# Tuning an antibody against an ESAT-6-like protein

Our target is an ESAT-6-like protein from Mycobacteriaceae: MSQIRHSFAAIEGQLAEMTGTVAVLTAKREEMDSELTTWTNYWHGDAHEAANQFSRRVTSTLDNVITATNNYIKKANIANEEMRAQEATNAAQWA

We start from this antibody Fv, its heavy chain (HC) and light chain (LC) each numbered sequentially: VH: EVQLVESGGGLVQPGGSLRLSCAASGFTISDYNMDWVRQAPGKGLEWVADVNPKEDLVIYNQRFKGRFTLSVDRSKNTLYLQMNSLRAEDTAVYYCARDQGRLRNFDYWGQGTLVTVSS VL: DIQMTQSPSSLSASVGDRVTITCKASQDIIIFVAWYQQKPGKAPKLLIYSARRLQTGVPSRFSGSGSGTDFTLTISSLQPEDFATYYCQQGYGPRYTFGQGTKVEIK

Nothing here comes from an assay; every structure and every effect on binding is a model's prediction.

## The light-chain loops

Our first mutant takes LC isoleucine 31 to threonine, tyrosine 49 to proline and tyrosine 92 to phenylalanine. It scores below the parent, meaning our best design so far. In the parent, LC Ile31 rests on target Ala27, LC Tyr49 grazes target Glu30, and LC Tyr92 covers target Thr19, Gly20 and Ala23. The mutant cannot be placed reliably, and we cannot single out a culprit.

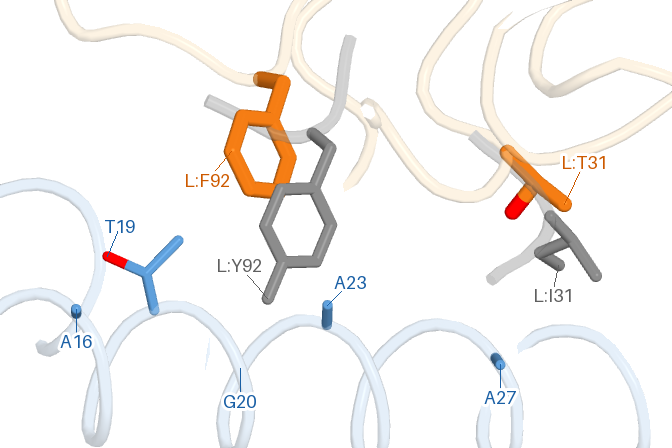
LC tyrosine 92 to phenylalanine and isoleucine 31 to threonine, old side chains gray and new orange, with target Ala23 and Ala27 in blue. Throughout, dashed lines are the polar contacts of just the one model drawn; the text counts only contacts that most of the models share.

## The heavy-chain loops

HC arginine 102 to glycine scores level with the parent, which stays. Salt bridges to target Glu30 and Asp63 disappear, but so does the like charge beside target Arg29. The binder shifts and forms hydrogen bonds to target Thr67, Asn70 and Asn71, which may compensate.

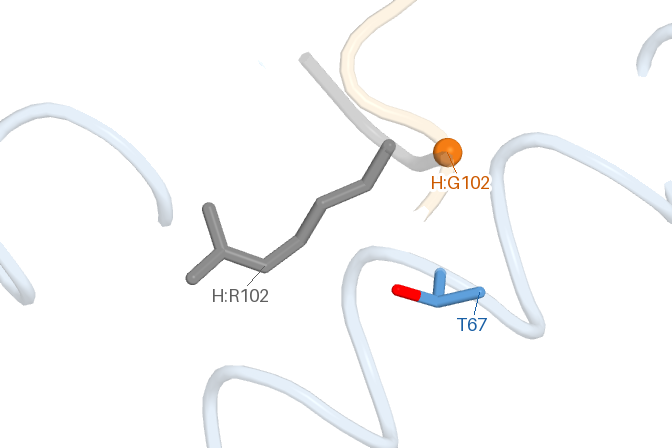
HC arginine 102 to glycine near target Thr67, with the old binder overlaid on the new pose.

Now take HC asparagine 52 to serine, leucine 57 to serine and isoleucine 59 to valine. This is computed to be unfavorable. The original residues hydrogen-bond to target Asn71 and cover target Lys74, Lys75 and Ile78. Shorter side chains may not reach, though we have no trustworthy pose to check.

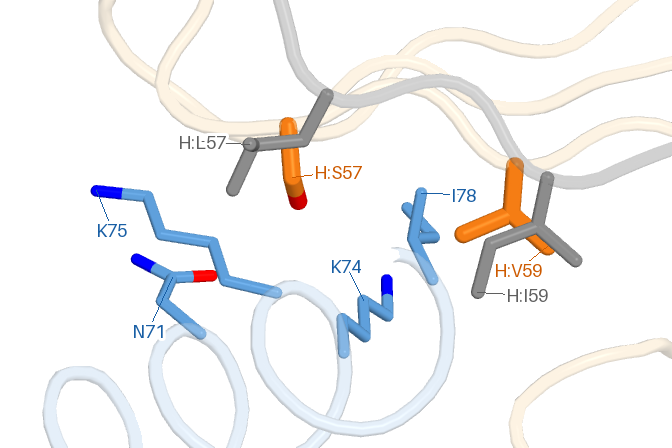
HC leucine 57 to serine and isoleucine 59 to valine, by target Lys74, Lys75 and Ile78.

HC arginine 104 to glutamine with asparagine 105 to tyrosine scores above the parent and replaces it. Neither position steadily touches the target before or after, so contacts don't explain the gain.

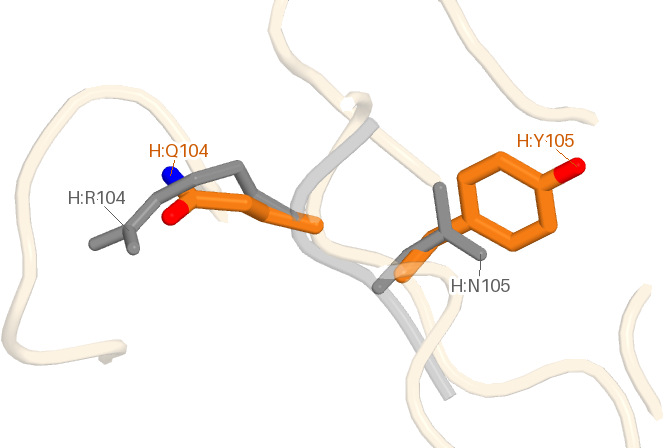
HC arginine 104 to glutamine and asparagine 105 to tyrosine.

## The target's alanine patch and lysines

Next comes LC phenylalanine 32 to valine with tyrosine 92 to glutamine, which scores far below the parent. We have removed the rings lying around target Ala23, and no dependable pose remains. Lost packing is a plausible cause.

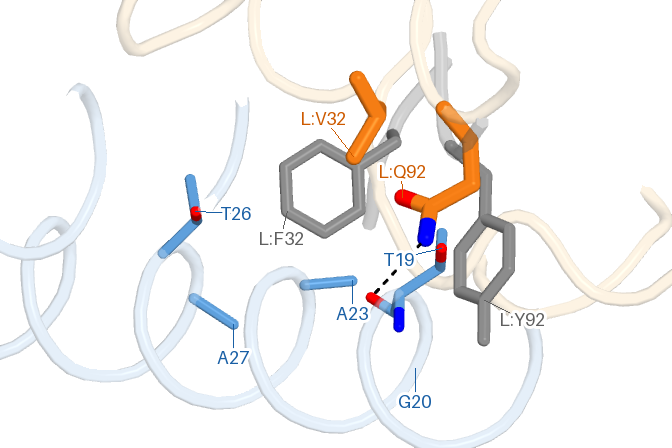
LC tyrosine 92 to glutamine and phenylalanine 32 to valine, by target Gly20, Ala23 and Thr26.

What about HC glutamate 55 to aspartate with isoleucine 59 to glutamate? The pair is computed to be strongly unfavorable, and its placement is uncertain. The shorter acid may miss the salt bridge to target Lys75, while the other mutation puts a charge where hydrocarbon met target Lys74 and Ile78.

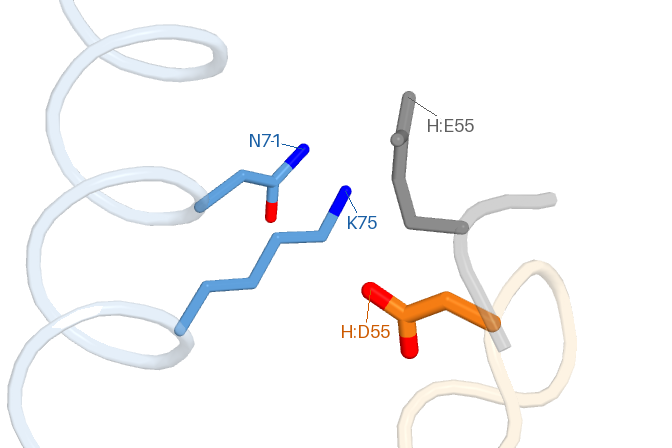
HC glutamate 55 to aspartate, by target Asn71 and Lys75.

LC phenylalanine 32 to tyrosine, alone, scores below the parent. The original ring sits against target Ala23 and Thr26. Perhaps an added hydroxyl has no room there, but the modelled pose is too doubtful to tell.

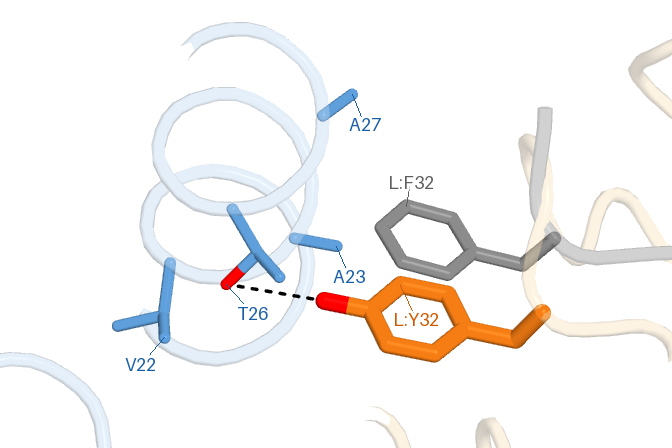
LC phenylalanine 32 to tyrosine, by target Ala23 and Thr26.

LC phenylalanine 32 to serine is computed to be favorable, and we carry it forward. Serine gives up the ring's packing and only brushes target Ala23. Yet HC Gly101 and Arg102 gain backbone hydrogen bonds to target Asn70, and HC Gln104 settles against it. The ring may have kept that heavy-chain loop from seating.

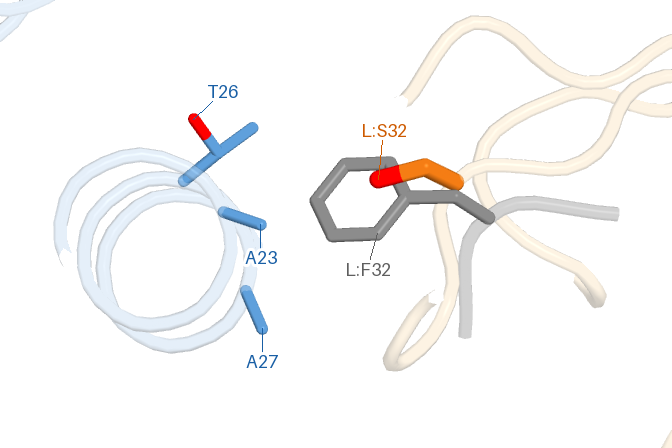
LC phenylalanine 32 to serine, by target Ala23, Thr26 and Ala27.

With HC leucine 57 to phenylalanine and LC proline 94 to isoleucine, the mutant scores above the parent and takes over. HC position 57 goes from touching target Asn71 and Lys75 to covering Lys74, Lys75 and Ile78. LC position 94 keeps target Lys74 and Asn77 and adds Ile78. Lysine has a long hydrocarbon stem, so either mutation could help by burying nonpolar surface.

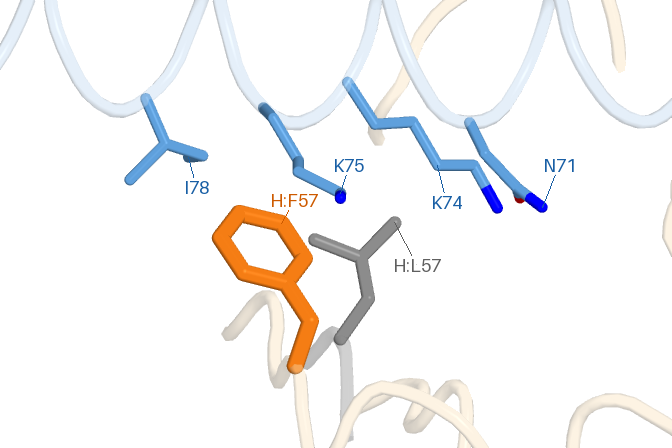
HC leucine 57 to phenylalanine, by target Lys74, Lys75 and Ile78.

Then we combine HC valine 58 to threonine, HC aspartate 99 to leucine and LC serine 32 to leucine. The set is computed to be favorable and becomes the parent. LC Leu32 presses on target Ala23, which serine only brushed. Where there was no steady contact, HC Thr58 grazes target Ile78 and HC Leu99 grazes target Lys74. HC Asn33 and Asn52 also gain hydrogen bonds to target Asn71. We cannot divide up the credit.

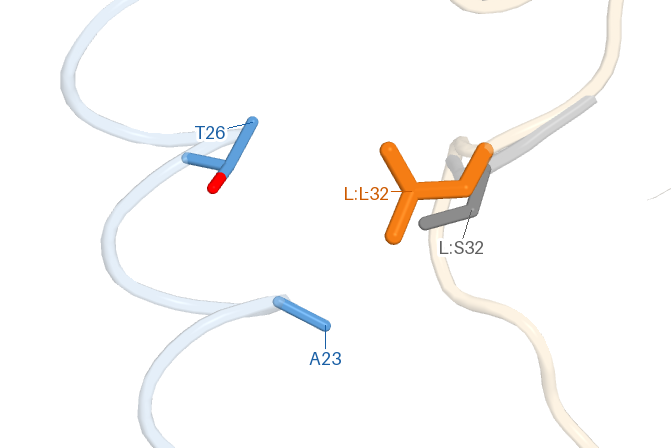
LC serine 32 to leucine, by target Ala23 and Thr26.

## Around target Asn71 and Lys74

HC asparagine 33 to serine is computed to be about neutral, so we keep the parent. The hydrogen bonds from HC Asn33 and Asn52 to target Asn71 go, as does the salt bridge from HC Asp50 to target Lys74. A new hydrogen bond from HC Gln104 to that lysine may partly compensate.

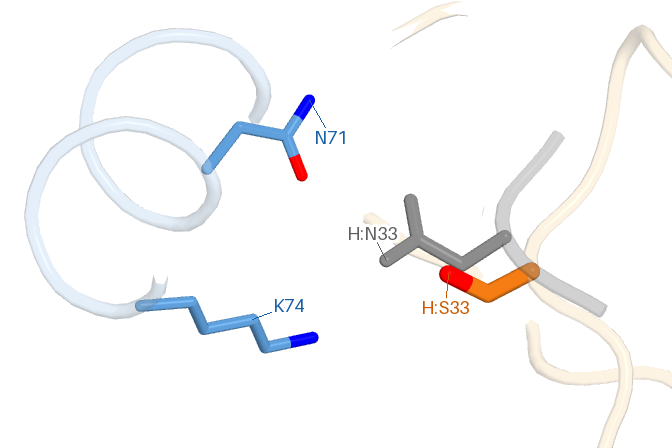
HC asparagine 33 to serine, by target Asn71 and Lys74.

HC asparagine 33 to arginine with LC isoleucine 94 to leucine scores below the parent. The same hydrogen bonds and salt bridge are lost, although LC Leu94 additionally reaches target Ile78. Since serine tolerates those losses, we might suspect arginine's positive charge beside target Lys74, but the leucine could also contribute.

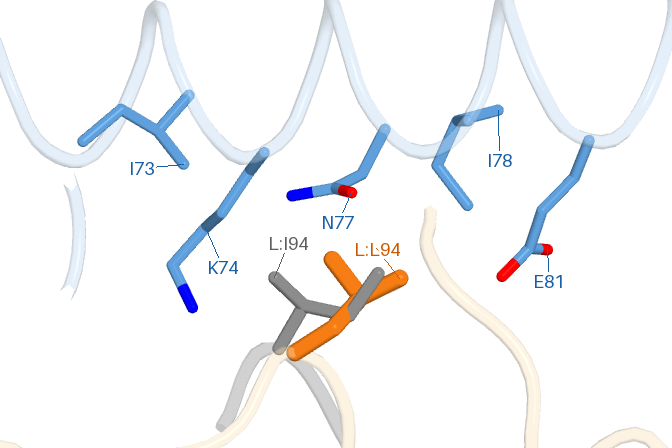
LC isoleucine 94 to leucine, by target Lys74, Asn77 and Ile78.

## The CDR3 loops and their neighbors

Consider HC arginine 102 to asparagine with LC tyrosine 92 to glycine, a pair computed to be unfavorable. HC Asn102 keeps the backbone hydrogen bonds and trades salt bridges for a hydrogen bond to target Asp63. LC Gly92 loses the tyrosine's packing and its hydrogen bond to the backbone of target Gly20. That bare patch may be the larger cost.

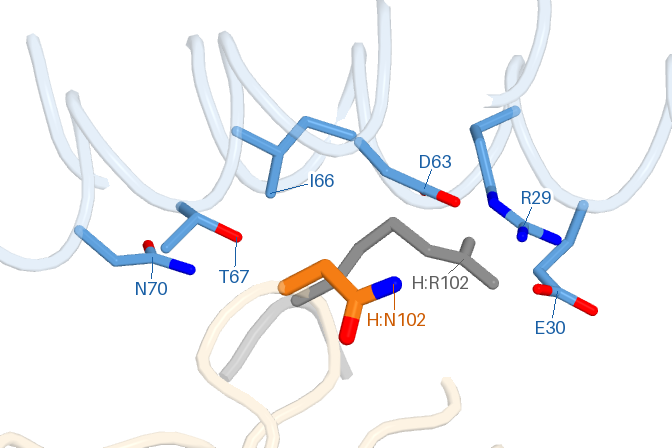
HC arginine 102 to asparagine, by target Glu30, Asp63 and Asn70.

LC isoleucine 94 to tryptophan scores about the same as the parent and is not kept. The ring extends the contact from target Lys74 and Asn77 onto Ile78 and Glu81. Notice that touching more surface need not improve a design.

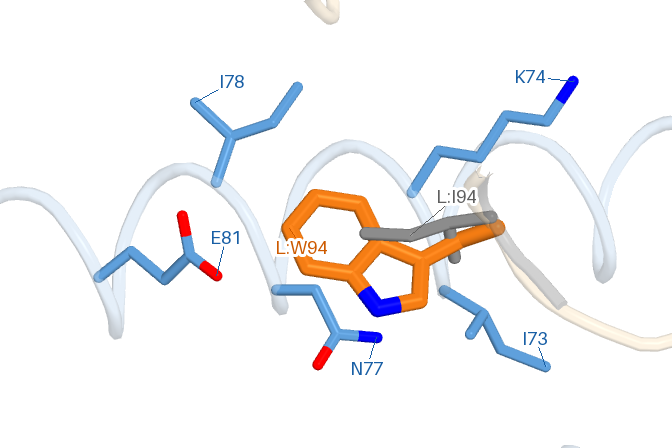
LC isoleucine 94 to tryptophan, by target Lys74, Asn77, Ile78 and Glu81.

For HC asparagine 33 to aspartate, the computed effect is roughly neutral, and the parent stands. A hydrogen bond to target Asn71 gives way to a salt bridge with target Lys74. But HC Asp50 loses its own bridge to that lysine, so we seem merely to swap partners.

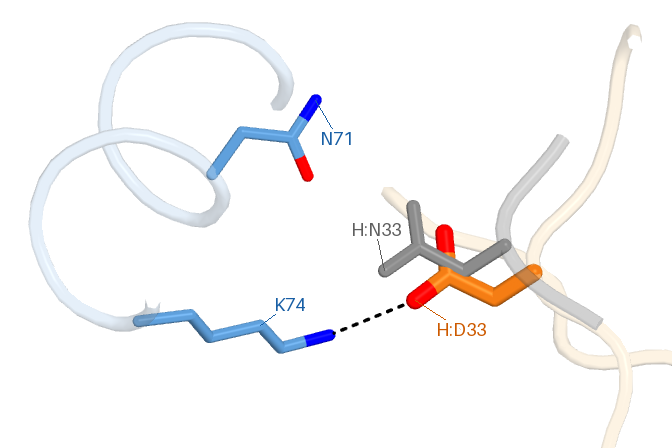
HC asparagine 33 to aspartate, by target Asn71 and Lys74.

HC arginine 102 to histidine scores on a par with the parent, so arginine stays. Histidine loses the salt bridges but still lies against target Asp63 and Ile66, with backbone hydrogen bonds to target Thr67 and Asn70. As with glycine, the bridges appear dispensable.

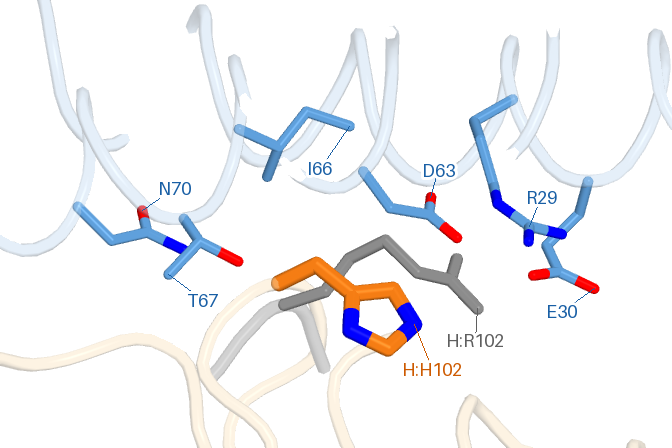
HC arginine 102 to histidine, by target Asp63, Ile66, Thr67 and Asn70.

LC leucine 32 to isoleucine with tyrosine 92 to asparagine scores below the parent. LC Ile32 keeps target Ala23 and adds Thr26, whereas LC Asn92 only skims target Thr19 and Ala23 and loses the hydrogen bond to Gly20. The missing tyrosine is the likelier cause, though it is never mutated alone.

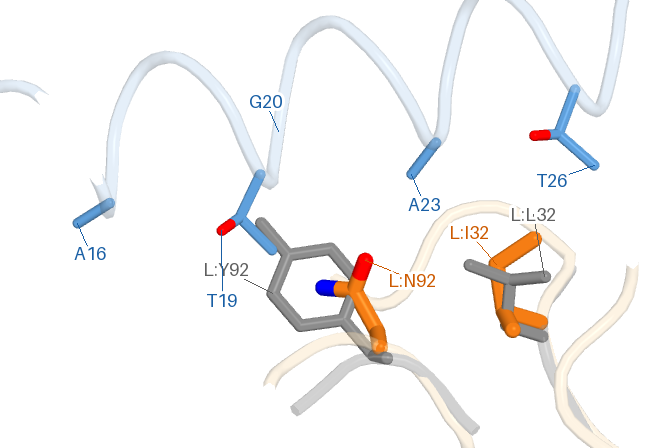
LC tyrosine 92 to asparagine and leucine 32 to isoleucine, by target Thr19, Gly20, Ala23 and Thr26.

## The whole interface

Our best design scores far above the start. It carries HC Phe57, Thr58, Leu99, Gln104 and Tyr105, plus LC Leu32 and Ile94, and its interface is predicted with confidence.

Here is its sequence: VH: EVQLVESGGGLVQPGGSLRLSCAASGFTISDYNMDWVRQAPGKGLEWVADVNPKEDFTIYNQRFKGRFTLSVDRSKNTLYLQMNSLRAEDTAVYYCARLQGRLQYFDYWGQGTLVTVSS VL: DIQMTQSPSSLSASVGDRVTITCKASQDIIILVAWYQQKPGKAPKLLIYSARRLQTGVPSRFSGSGSGTDFTLTISSLQPEDFATYYCQQGYGIRYTFGQGTKVEIK

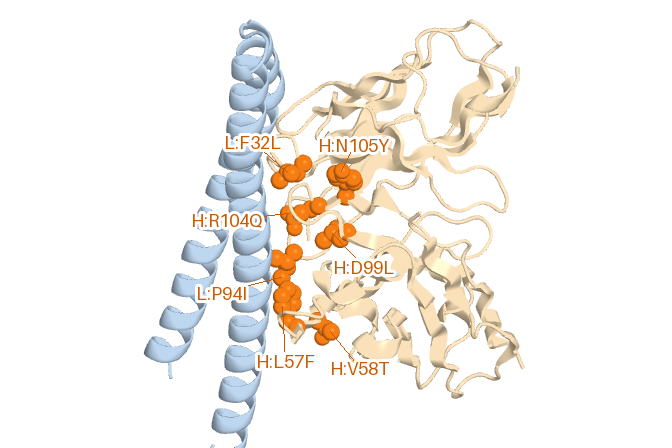
The final complex, target pale blue and binder pale orange, with side chains that differ from the start as orange spheres.

So what does this target want? Over its small residues Gly20 and Ala23, the predictions favor tyrosine at LC 92, offering a flat ring and a hydrogen bond. Every mutant that replaces it scores lower, always with other mutations present. At LC 32 they favor something smaller than a ring, such as serine or leucine.

Around target Lys74, Lys75 and Ile78, they favor substantial nonpolar side chains at HC 57, HC 59 and LC 94, with HC Asp50 and Glu55 meeting the lysine charges. At target Thr67 and Asn70, a well-seated backbone around HC 102 seems to matter more than arginine's charge. LC Arg53 and Arg95 pair with target acids, but neither is tested.

The predictions discourage tyrosine at LC 32 and, judging from combined mutations, shrinking the nonpolar cover on the target's lysines, an acid at HC 59, or a positive charge at HC 33.